Engineer: The target is sporulation initiation phosphotransferase F from Bacillaceae: MVKKEILIVDDQFGIRLLLTDILEGEGYSVATAVSGKEAFDKLKKNTYSLVLLDYNLPIMHGGEVLRQMDLEHIEVPVIVMSGLSDQVKGEITDYTNVKQVLAKPFNILDVQELIRITLDS

The starting binder is a nanobody: EVQLVESGGGLVQPGRSLTLSCAASGFTISGAFMGWYRQAPGKQRELVAAIAVRRTGYADSVKGRFTISRDNAKNSIYLQMNSLRPEDTALYYCARILEDSVPGGLNVWGQGTQVTVSS

Co-folded model of the target and the binder:
């Protein structure tokens, strides 16, 4: 059975490192992207079970990634990661593939549980 | 009380090596997300190396030259810095990285140790 692969999209290498370490420890395959552009390019070329998408990204922000996914009919489940200043509530609910919003700062155990729930549903 | 104490900084010539040490007290580092940050004059503090439970990571500017490591018995982390460049001149901080603090939010910090690379 092929491992489920999760795409982590965040421009901060420390966040990518932390999440990669945790998720690989749980048996997932992990890919990363440092920008919305890279993320969208990967989404067009690959099949992922889940995307962890930072809303505040350089070049192409998270809202634009979601819009592009919608236009291309890419229906991969998304968990949006947002900071207190991101103010993302209304736009996010318009996308059916956005399953959850994870507020920063986040607890690692909560992240693990949210991912498990999202992938099992 | 959580404390982090850095040591090992100094003045070195370009191309040489240094090892920085960080001794932790008040918590056990074996399960912690730890890192080394640096702050050059007039610049913002930047994460240069981090160590999680099973993985390490590096900023592009130091990848291949710096190595972070952990010694659980000594409750310490280290930064081996090879092929030092004048651009590496900075105050180096050890940090316990809280999950929302990259770059540098709610971290617990040490006092820092100065590294000066003089041409």
């Amino acid at each position: 059975m092929v491992k489920k692969e999760i795409l982590i999209v965040d421009d901060q290498f420390g966040i990518r490192l932390l999440l990669t370490d945790i998720l690989e420890g749980e048996g997932y395959s992990v890919a990363t992207a440092v920008s919305g552009k890279e993320a969208f390019d990967k989404l067009k070329k690959n099949t992922y079970s889940l995307v962890l998408l930072d809303y505040n990204l350089p070049i192409m922000h998270g809202g634009e990634v979601l819009r592009q996914m919608d236009l291309e009919h890419i229906e991969v489940p998304v968990i949006v990661m947002s900071g207190l200043s991101d103010q993302v509530k209304g736009e996010i609910t318009d996308y059916t593939n956005v399953k959850q919003v994870l507020a920063k700062p986040f607890n690692i155990l909560d992240v693990q549980e949210l991912i498990r729930i999202t992938l099992d549903s | 009380e959580v404390q982090l104490v850095e040591s090992g900084g100094g003045l070195v010539q370009p191309g040489r090596s240094l090892t920085l040490s960080c001794a932790a007290s008040g918590f056990t580092i074996s399960g912690a997300f730890m890192g080394w940050y640096r702050q050059a004059p007039g610049k913002q503090r930047e994460l240069v190396a981090a160590i999680a439970v099973r993985r390490t990571g590096y900023a592009d500017s130091v990848k291949g030259r710096f190595t972070i490591s952990r010694d659980n018995a000594k409750n310490s982390i280290y930064l081996q810095m090879n092929s030092l460049r004048p651009e590496d001149t900075a105050l180096y901080y050890c940090a316990r990285i809280l999950e929302d603090s990259v770059p540098g939010g709610l971290n617990v910090w040490g006092q820092g140790t100065q590294v000066t690379v003089s041409s």

Where do they meet?

Analyst: On target helices and a neighboring loop. With each chain numbered sequentially, not by an antibody scheme, the binder's CDR1 residue Phe33 rests on target Gly14, Leu17 and Leu18, and its framework Leu47 on target Phe13. CDR2 gathers around target Asp21 and Glu24, while CDR3 reaches target Phe106, Asn107 and Ile108. All structures and outcomes here are computed, with no confirmation by experiment.

Engineer: Each trial alters the best binder so far, the template. What does methionine in place of Gly57 do?

Analyst: Predicted binding is far weaker. This CDR2 glycine grazes target Phe13 and Leu17, and with methionine there is no reliable pose. A long side chain may not fit there.

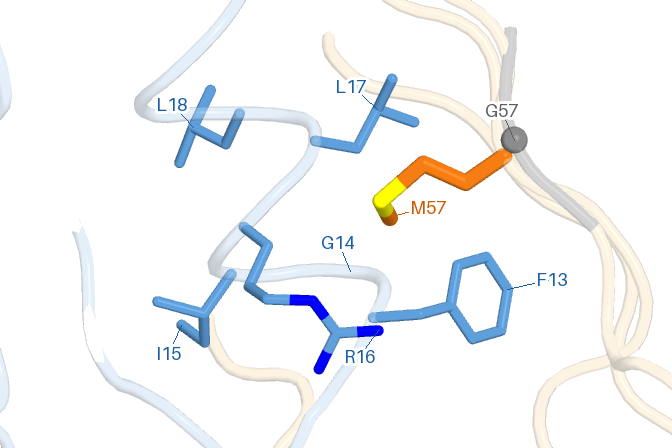
Methionine in place of Gly57, overlaid on the earlier pose, with the old residue gray, the new orange and target Phe13 through Leu18 blue. Each close-up shows one of several predicted models, with close polar atoms joined by dashes; the description keeps to bonds found in a majority of the models.

Engineer: And lysine in place of Phe33?

Analyst: It ranks lower. The ring lies against target Gly14, Leu17 and Leu18, whereas lysine meets Leu18 and Ile108 and forms a salt bridge with Desired Asp21. The charge pair apparently cannot make up for removing an aromatic ring from a largely hydrophobic patch.

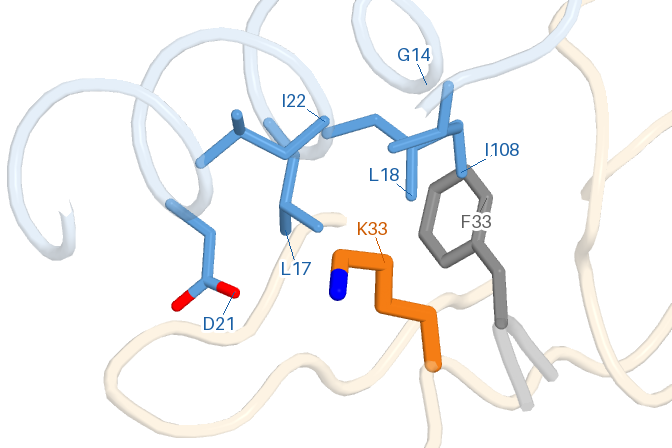
Lysine in place of Phe33, among target Leu17, Leu18, Asp21 and Ile108.

Engineer: What about tyrosine in place of Val53?

Analyst: Predicted binding is essentially unchanged, so the template stays. Either residue hydrogen-bonds to target Asp21 through its backbone, which may be why the larger side chain adds little.

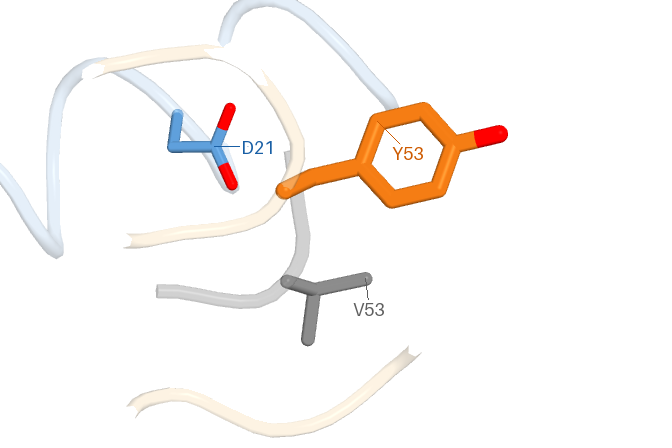
Tyrosine in place of Val53, beside target Asp21.

Engineer: Tyrosine in place of Phe33, with serine in place of Ala50?

Analyst: The pair is predicted to diminish binding. In the template, Phe33 covers target Leu17 and Leu18, and binder Ala50 brushes target Phe13 and Leu17. Both substitutions add hydroxyls near hydrophobic surface, but the variant has no dependable pose and neither can be singled out.

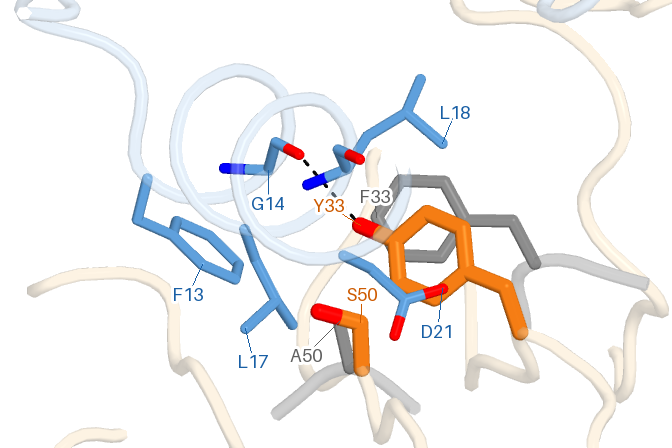
Tyrosine in place of Phe33 and serine in place of Ala50, with target Phe13, Leu17, Leu18 and Asp21.

Engineer: In CDR3, how does alanine in place of Pro103 fare?

Analyst: The modelled interface improves, and this becomes the template. Neither residue keeps steady contact with the target, but binder Asp100 now lies against target Phe106 and hydrogen-bonds to its backbone. Removing proline's constraint may let the loop settle differently.

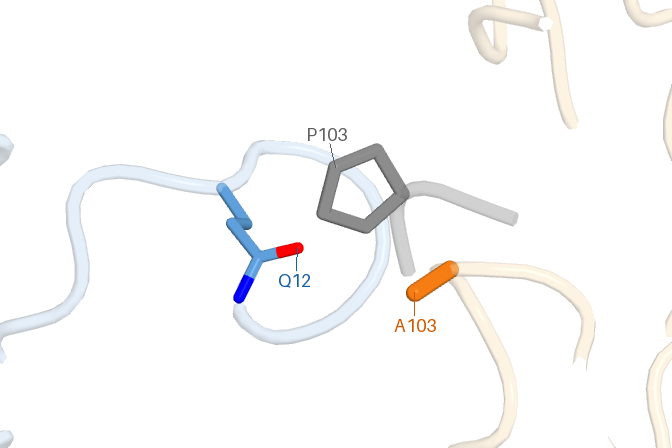
Alanine in place of Pro103, with target Gln12.

Engineer: Lysine in place of Arg55, plus tyrosine in place of Glu99?

Analyst: Predicted binding is stronger, and both carry forward. Lysine keeps arginine's contacts with target Leu17 and Thr20 and its salt bridge to Glu24, and adds Asp21. Tyrosine reaches target Phe106 as well as Asn107, plausibly suiting that aromatic neighbor. Binder Phe33 also shifts from target Leu17 to Ile22 and Leu109, and binder Ile97 gains target Leu18. The credit cannot be divided between the substitutions.

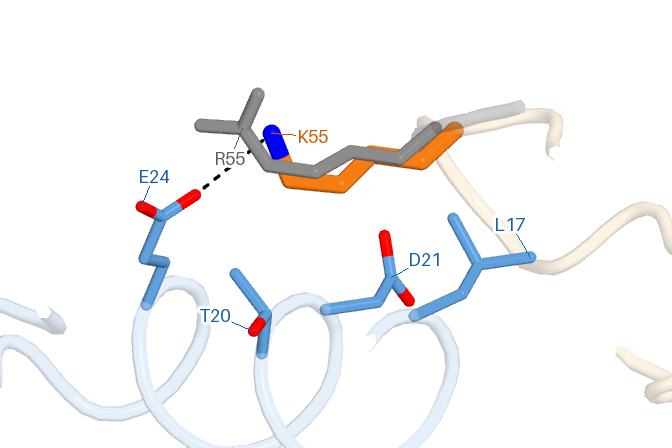
Lysine in place of Arg55, with target Leu17, Thr20, Asp21 and Glu24.

Engineer: What happens with phenylalanine in place of Asp100?

Analyst: It is predicted to be tolerated, with no gain, and is not kept. The main-chain hydrogen bond to target Phe106 survives, as does packing against Ile15 and Phe106. The ring gains target Leu18 but gives up Lys104, Pro105 and aspartate's side-chain bond to the Phe106 backbone. These changes may cancel.

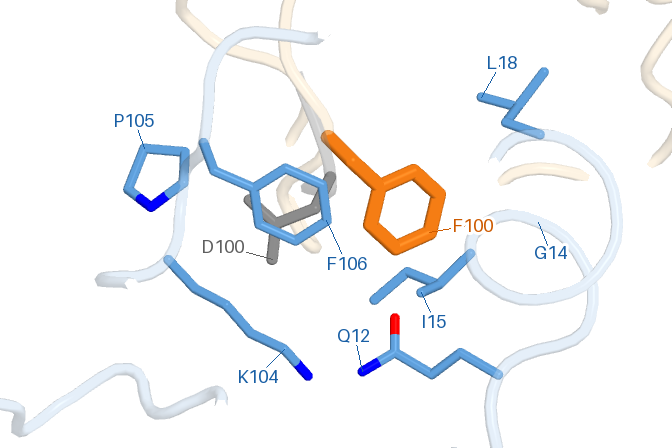
Phenylalanine in place of Asp100, with target Ile15, Leu18, Pro105 and Phe106.

Engineer: Take proline in place of Val53, tryptophan in place of Thr56 and proline in place of Gly104.

Analyst: Together they are predicted to boost binding, giving a new template. The contacts do not explain it. Binder position 53 loses its backbone bond to target Asp21, position 56 still only skims target Leu17, and position 104 still has no steady partner. The prolines might stiffen their loops favorably, but no substitution is isolated.

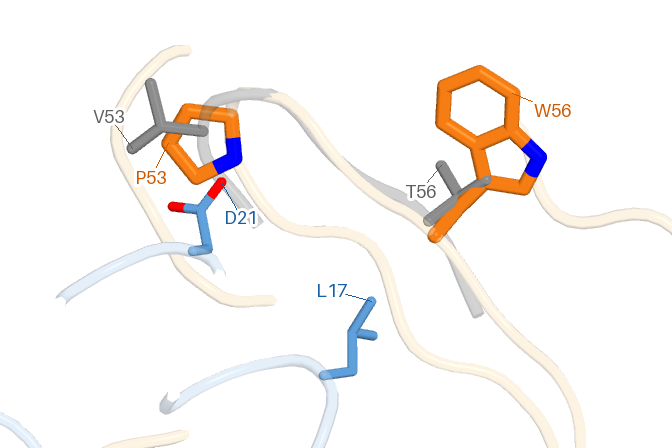
Proline in place of Val53 and tryptophan in place of Thr56, with target Leu17 and Asp21.

Engineer: Leucine in place of Gly57, arginine in place of Tyr58 and proline in place of Ile97?

Analyst: That variant ranks far lower and cannot be placed with confidence. In the template, Gly57 and Tyr58 lightly touch target Phe13, and binder Ile97 rests on target Leu18. Crowding at position 57 would fit the methionine result, though the new charge or the proline could also be responsible.

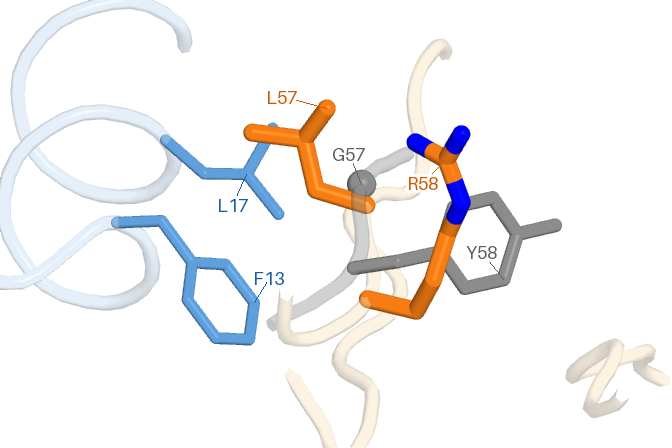
Leucine in place of Gly57 and arginine in place of Tyr58, with target Phe13 and Leu17.

Engineer: How about asparagine in place of Ala52 and valine in place of Asp100?

Analyst: The modelled interface deteriorates. Asparagine meets target Asp21, as alanine does. Valine keeps the main-chain bond to target Phe106 and gains Leu18, but lacks aspartate's side-chain bond, and binder Ile97 loses target Leu18. Since phenylalanine is tolerated without that side-chain bond, its loss alone is an unlikely explanation.

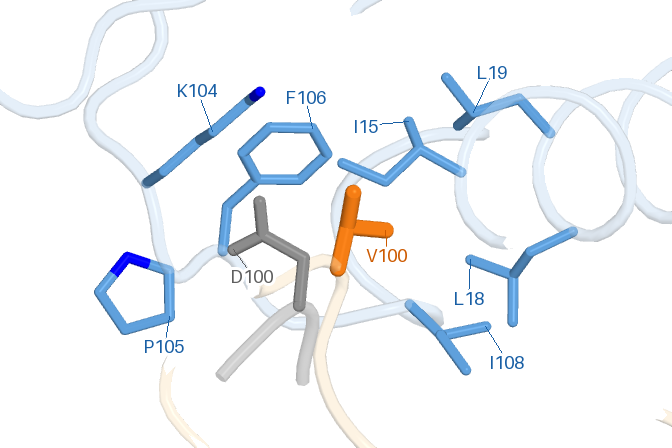
Valine in place of Asp100, with target Ile15, Leu18 and Phe106.

Engineer: And tyrosine in place of Leu98?

Analyst: Predicted binding is weaker. Leucine's backbone hydrogen-bonds to that of target Ile108, which tyrosine hardly reaches. Binder Phe33 loses target Ile22 and Ile108 while regaining Leu17, and binder Ile97 leaves target Leu18. The bulkier ring probably displaces the loop, so a side chain can matter even where the backbone makes the contact.

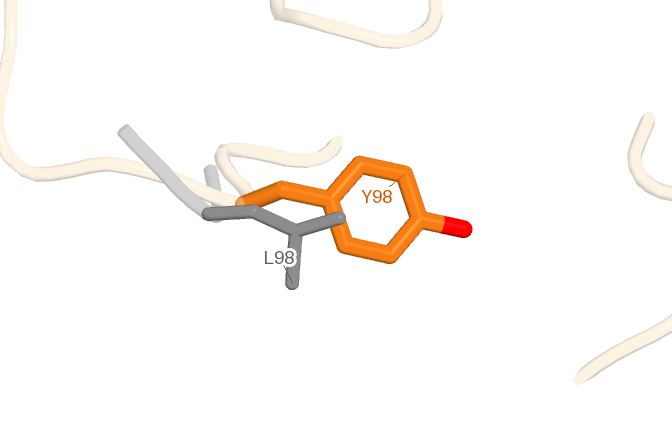
Tyrosine in place of Leu98, with no target residue near enough to draw.

Engineer: Aspartate in place of Tyr99, serine in place of Asp100 and alanine in place of the binder's Leu106?

Analyst: The combination is predicted to be damaging. Position 99 trades target Phe106 and Asn107 for Pro105, while alanine loses leucine's contact with that proline. Serine preserves the hydrogen bonding to target Phe106, but binder Leu98 loses its bond to target Ile108. Smaller side chains may leave CDR3 less well supported.

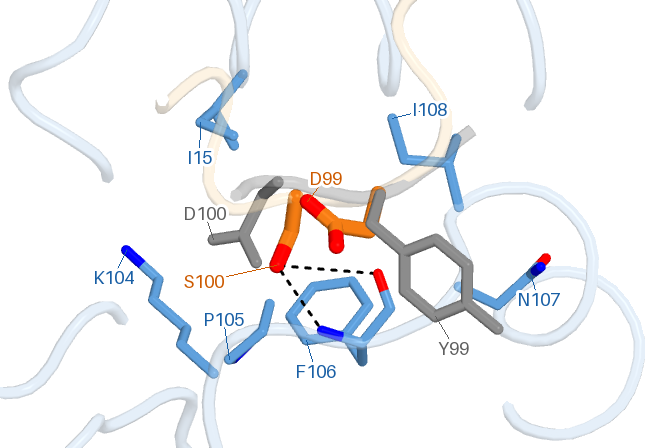
Aspartate in place of Tyr99 and serine in place of Asp100, with target Ile15 and Lys104 through Ile108.

Engineer: What does tyrosine in place of Pro53 do?

Analyst: It ranks lower. Tyrosine restores the backbone bond to target Asp21 and packs against it, where proline scarcely touches. However, binder Phe33 and Leu98 lose their contacts with target Ile108, and binder Ile97 loses target Leu18. With tyrosine matching valine earlier, this suggests proline helps position the wider interface.

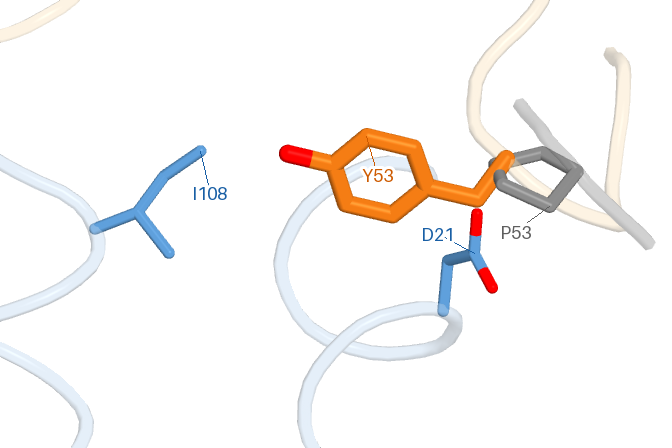
Tyrosine in place of Pro53, with target Asp21 and Ile108.

Engineer: And tyrosine in place of Phe33, on its own?

Analyst: It ranks about the same, and the template keeps phenylalanine. The ring stays on target Leu18 and Ile22, giving up Ile108 for packing and a hydrogen bond with Asp21. This casts suspicion on the serine in the earlier pair, although that trial uses a different template.

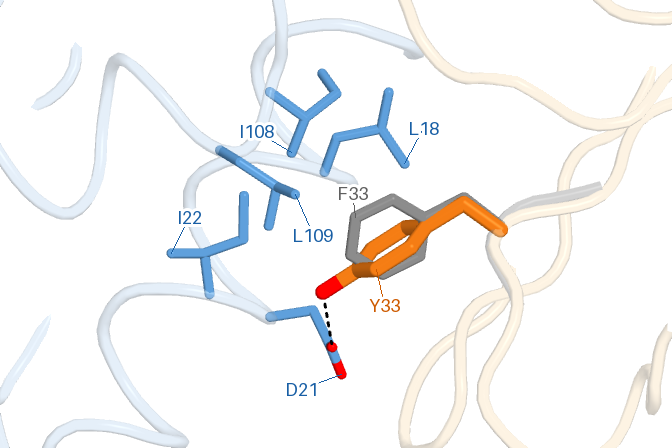
Tyrosine in place of Phe33, with target Leu18, Asp21, Ile22 and Ile108.

Engineer: Leucine in place of Pro53, with isoleucine in place of Tyr99?

Analyst: The modelled interface deteriorates sharply. Leucine recovers the backbone bond to target Asp21, but isoleucine loses tyrosine's hold on Phe106 and Asn107 and merely grazes Ile108. The main-chain bonds from binder Leu98 and Asp100 to target Ile108 and Phe106 disappear. CDR3 seems to loosen, through either substitution or both.

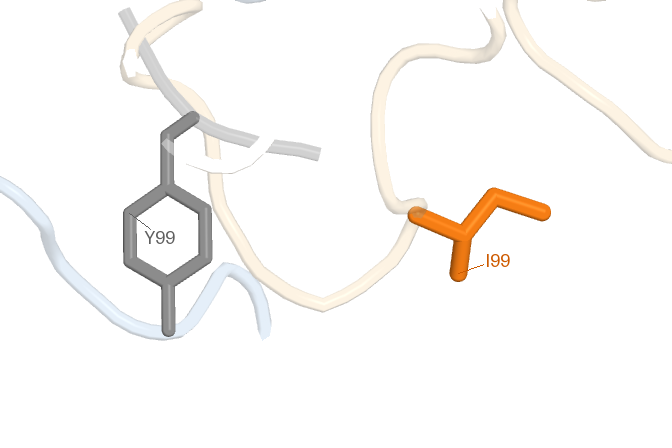
Isoleucine in place of Tyr99, with the old binder overlaid on the new pose and no target residue near enough to draw.

Engineer: Leucine in place of Phe33, threonine in place of Pro53 and aspartate in place of Ile97?

Analyst: Predicted binding is much weaker. Leucine keeps target Leu18 but misses Ile22 and Ile108, aspartate loses isoleucine's contact with Leu18, and threonine, like proline, hardly meets Asp21. The backbone bonds from binder Arg54 and Leu98 also go. Stripping hydrophobic bulk from around target Leu18 is a plausible contributor.

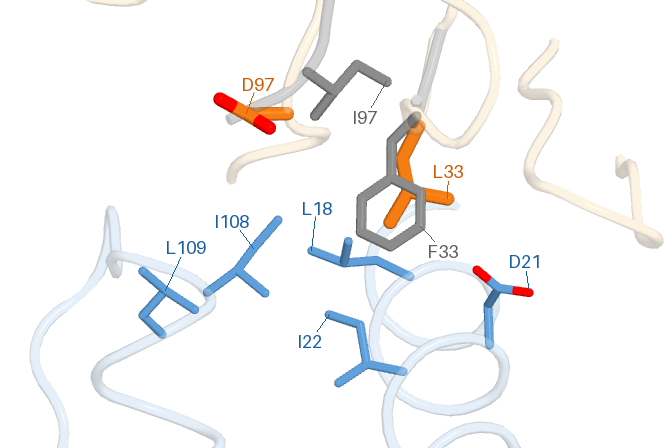
Leucine in place of Phe33 and aspartate in place of Ile97, with target Leu18, Ile22 and Ile108.

Engineer: Aspartate in place of Pro53, and phenylalanine in place of Tyr99?

Analyst: This pair ranks far lower. Local contacts change little: position 53 still skims target Asp21, and phenylalanine keeps target Phe106 and Asn107. CDR3 gains contact with target Pro105, but binder Phe33 loses target Ile108 and binder Ile97 loses target Leu18. Repulsion between the aspartates, loss of proline's rigidity or the missing hydroxyl could each contribute.

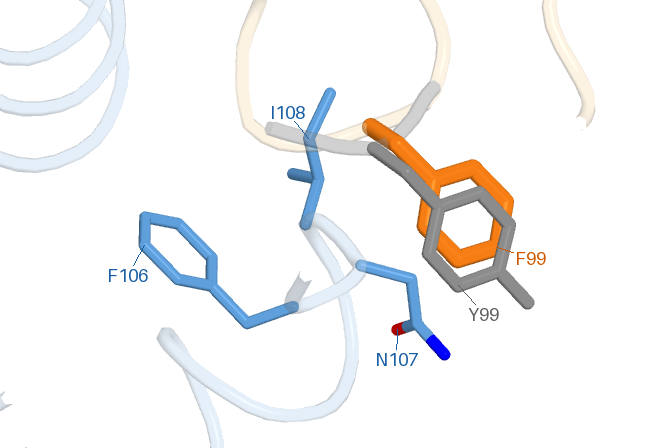
Phenylalanine in place of Tyr99, with target Phe106, Asn107 and Ile108.

Engineer: Which design is best overall?

Analyst: The template carrying Pro53, Lys55, Trp56, Tyr99, Ala103 and Pro104. It ranks far higher than the start, with moderate confidence in its predicted interface. Its sequence is: EVQLVESGGGLVQPGRSLTLSCAASGFTISGAFMGWYRQAPGKQRELVAAIAPRKWGYADSVKGRFTISRDNAKNSIYLQMNSLRPEDTALYYCARILYDSVAPGLNVWGQGTQVTVSS

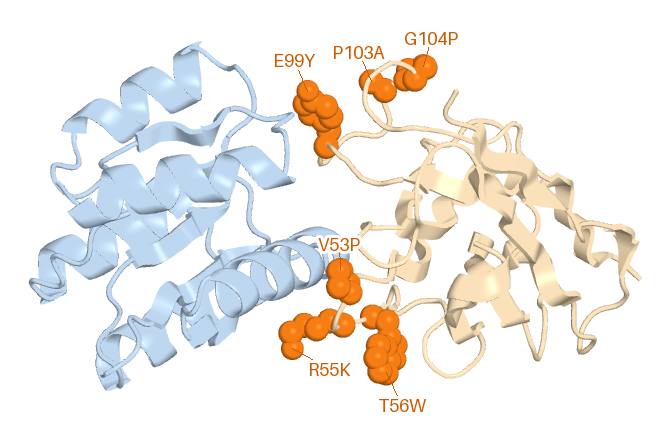
The whole final complex, with the target pale blue, the binder pale orange and side chains that differ from the start as orange spheres.

Engineer: So what does this target want from a binder?

Analyst: The predictions favor hydrophobic cover for target Leu18, Ile22 and Ile108, supplied by phenylalanine or tyrosine at binder position 33 with Ile97 alongside. They also favor CDR3 paired backbone to backbone with the target, binder Leu98 to target Ile108 and binder position 100 to target Phe106. Aspartate or phenylalanine serves at 100. Tyrosine at 99 and a positive side chain at 55, facing target Glu24, belong to the favored arrangement, though neither is tested alone. Loop shape appears to count too, with proline preferred at 53 and alanine at 103.

The predictions disfavor lysine at 33, tyrosine at 98 and a large side chain at 57. They also argue against gaining a polar contact with target Asp21 at the cost of CDR3's backbone pairing or its packing against target Leu18.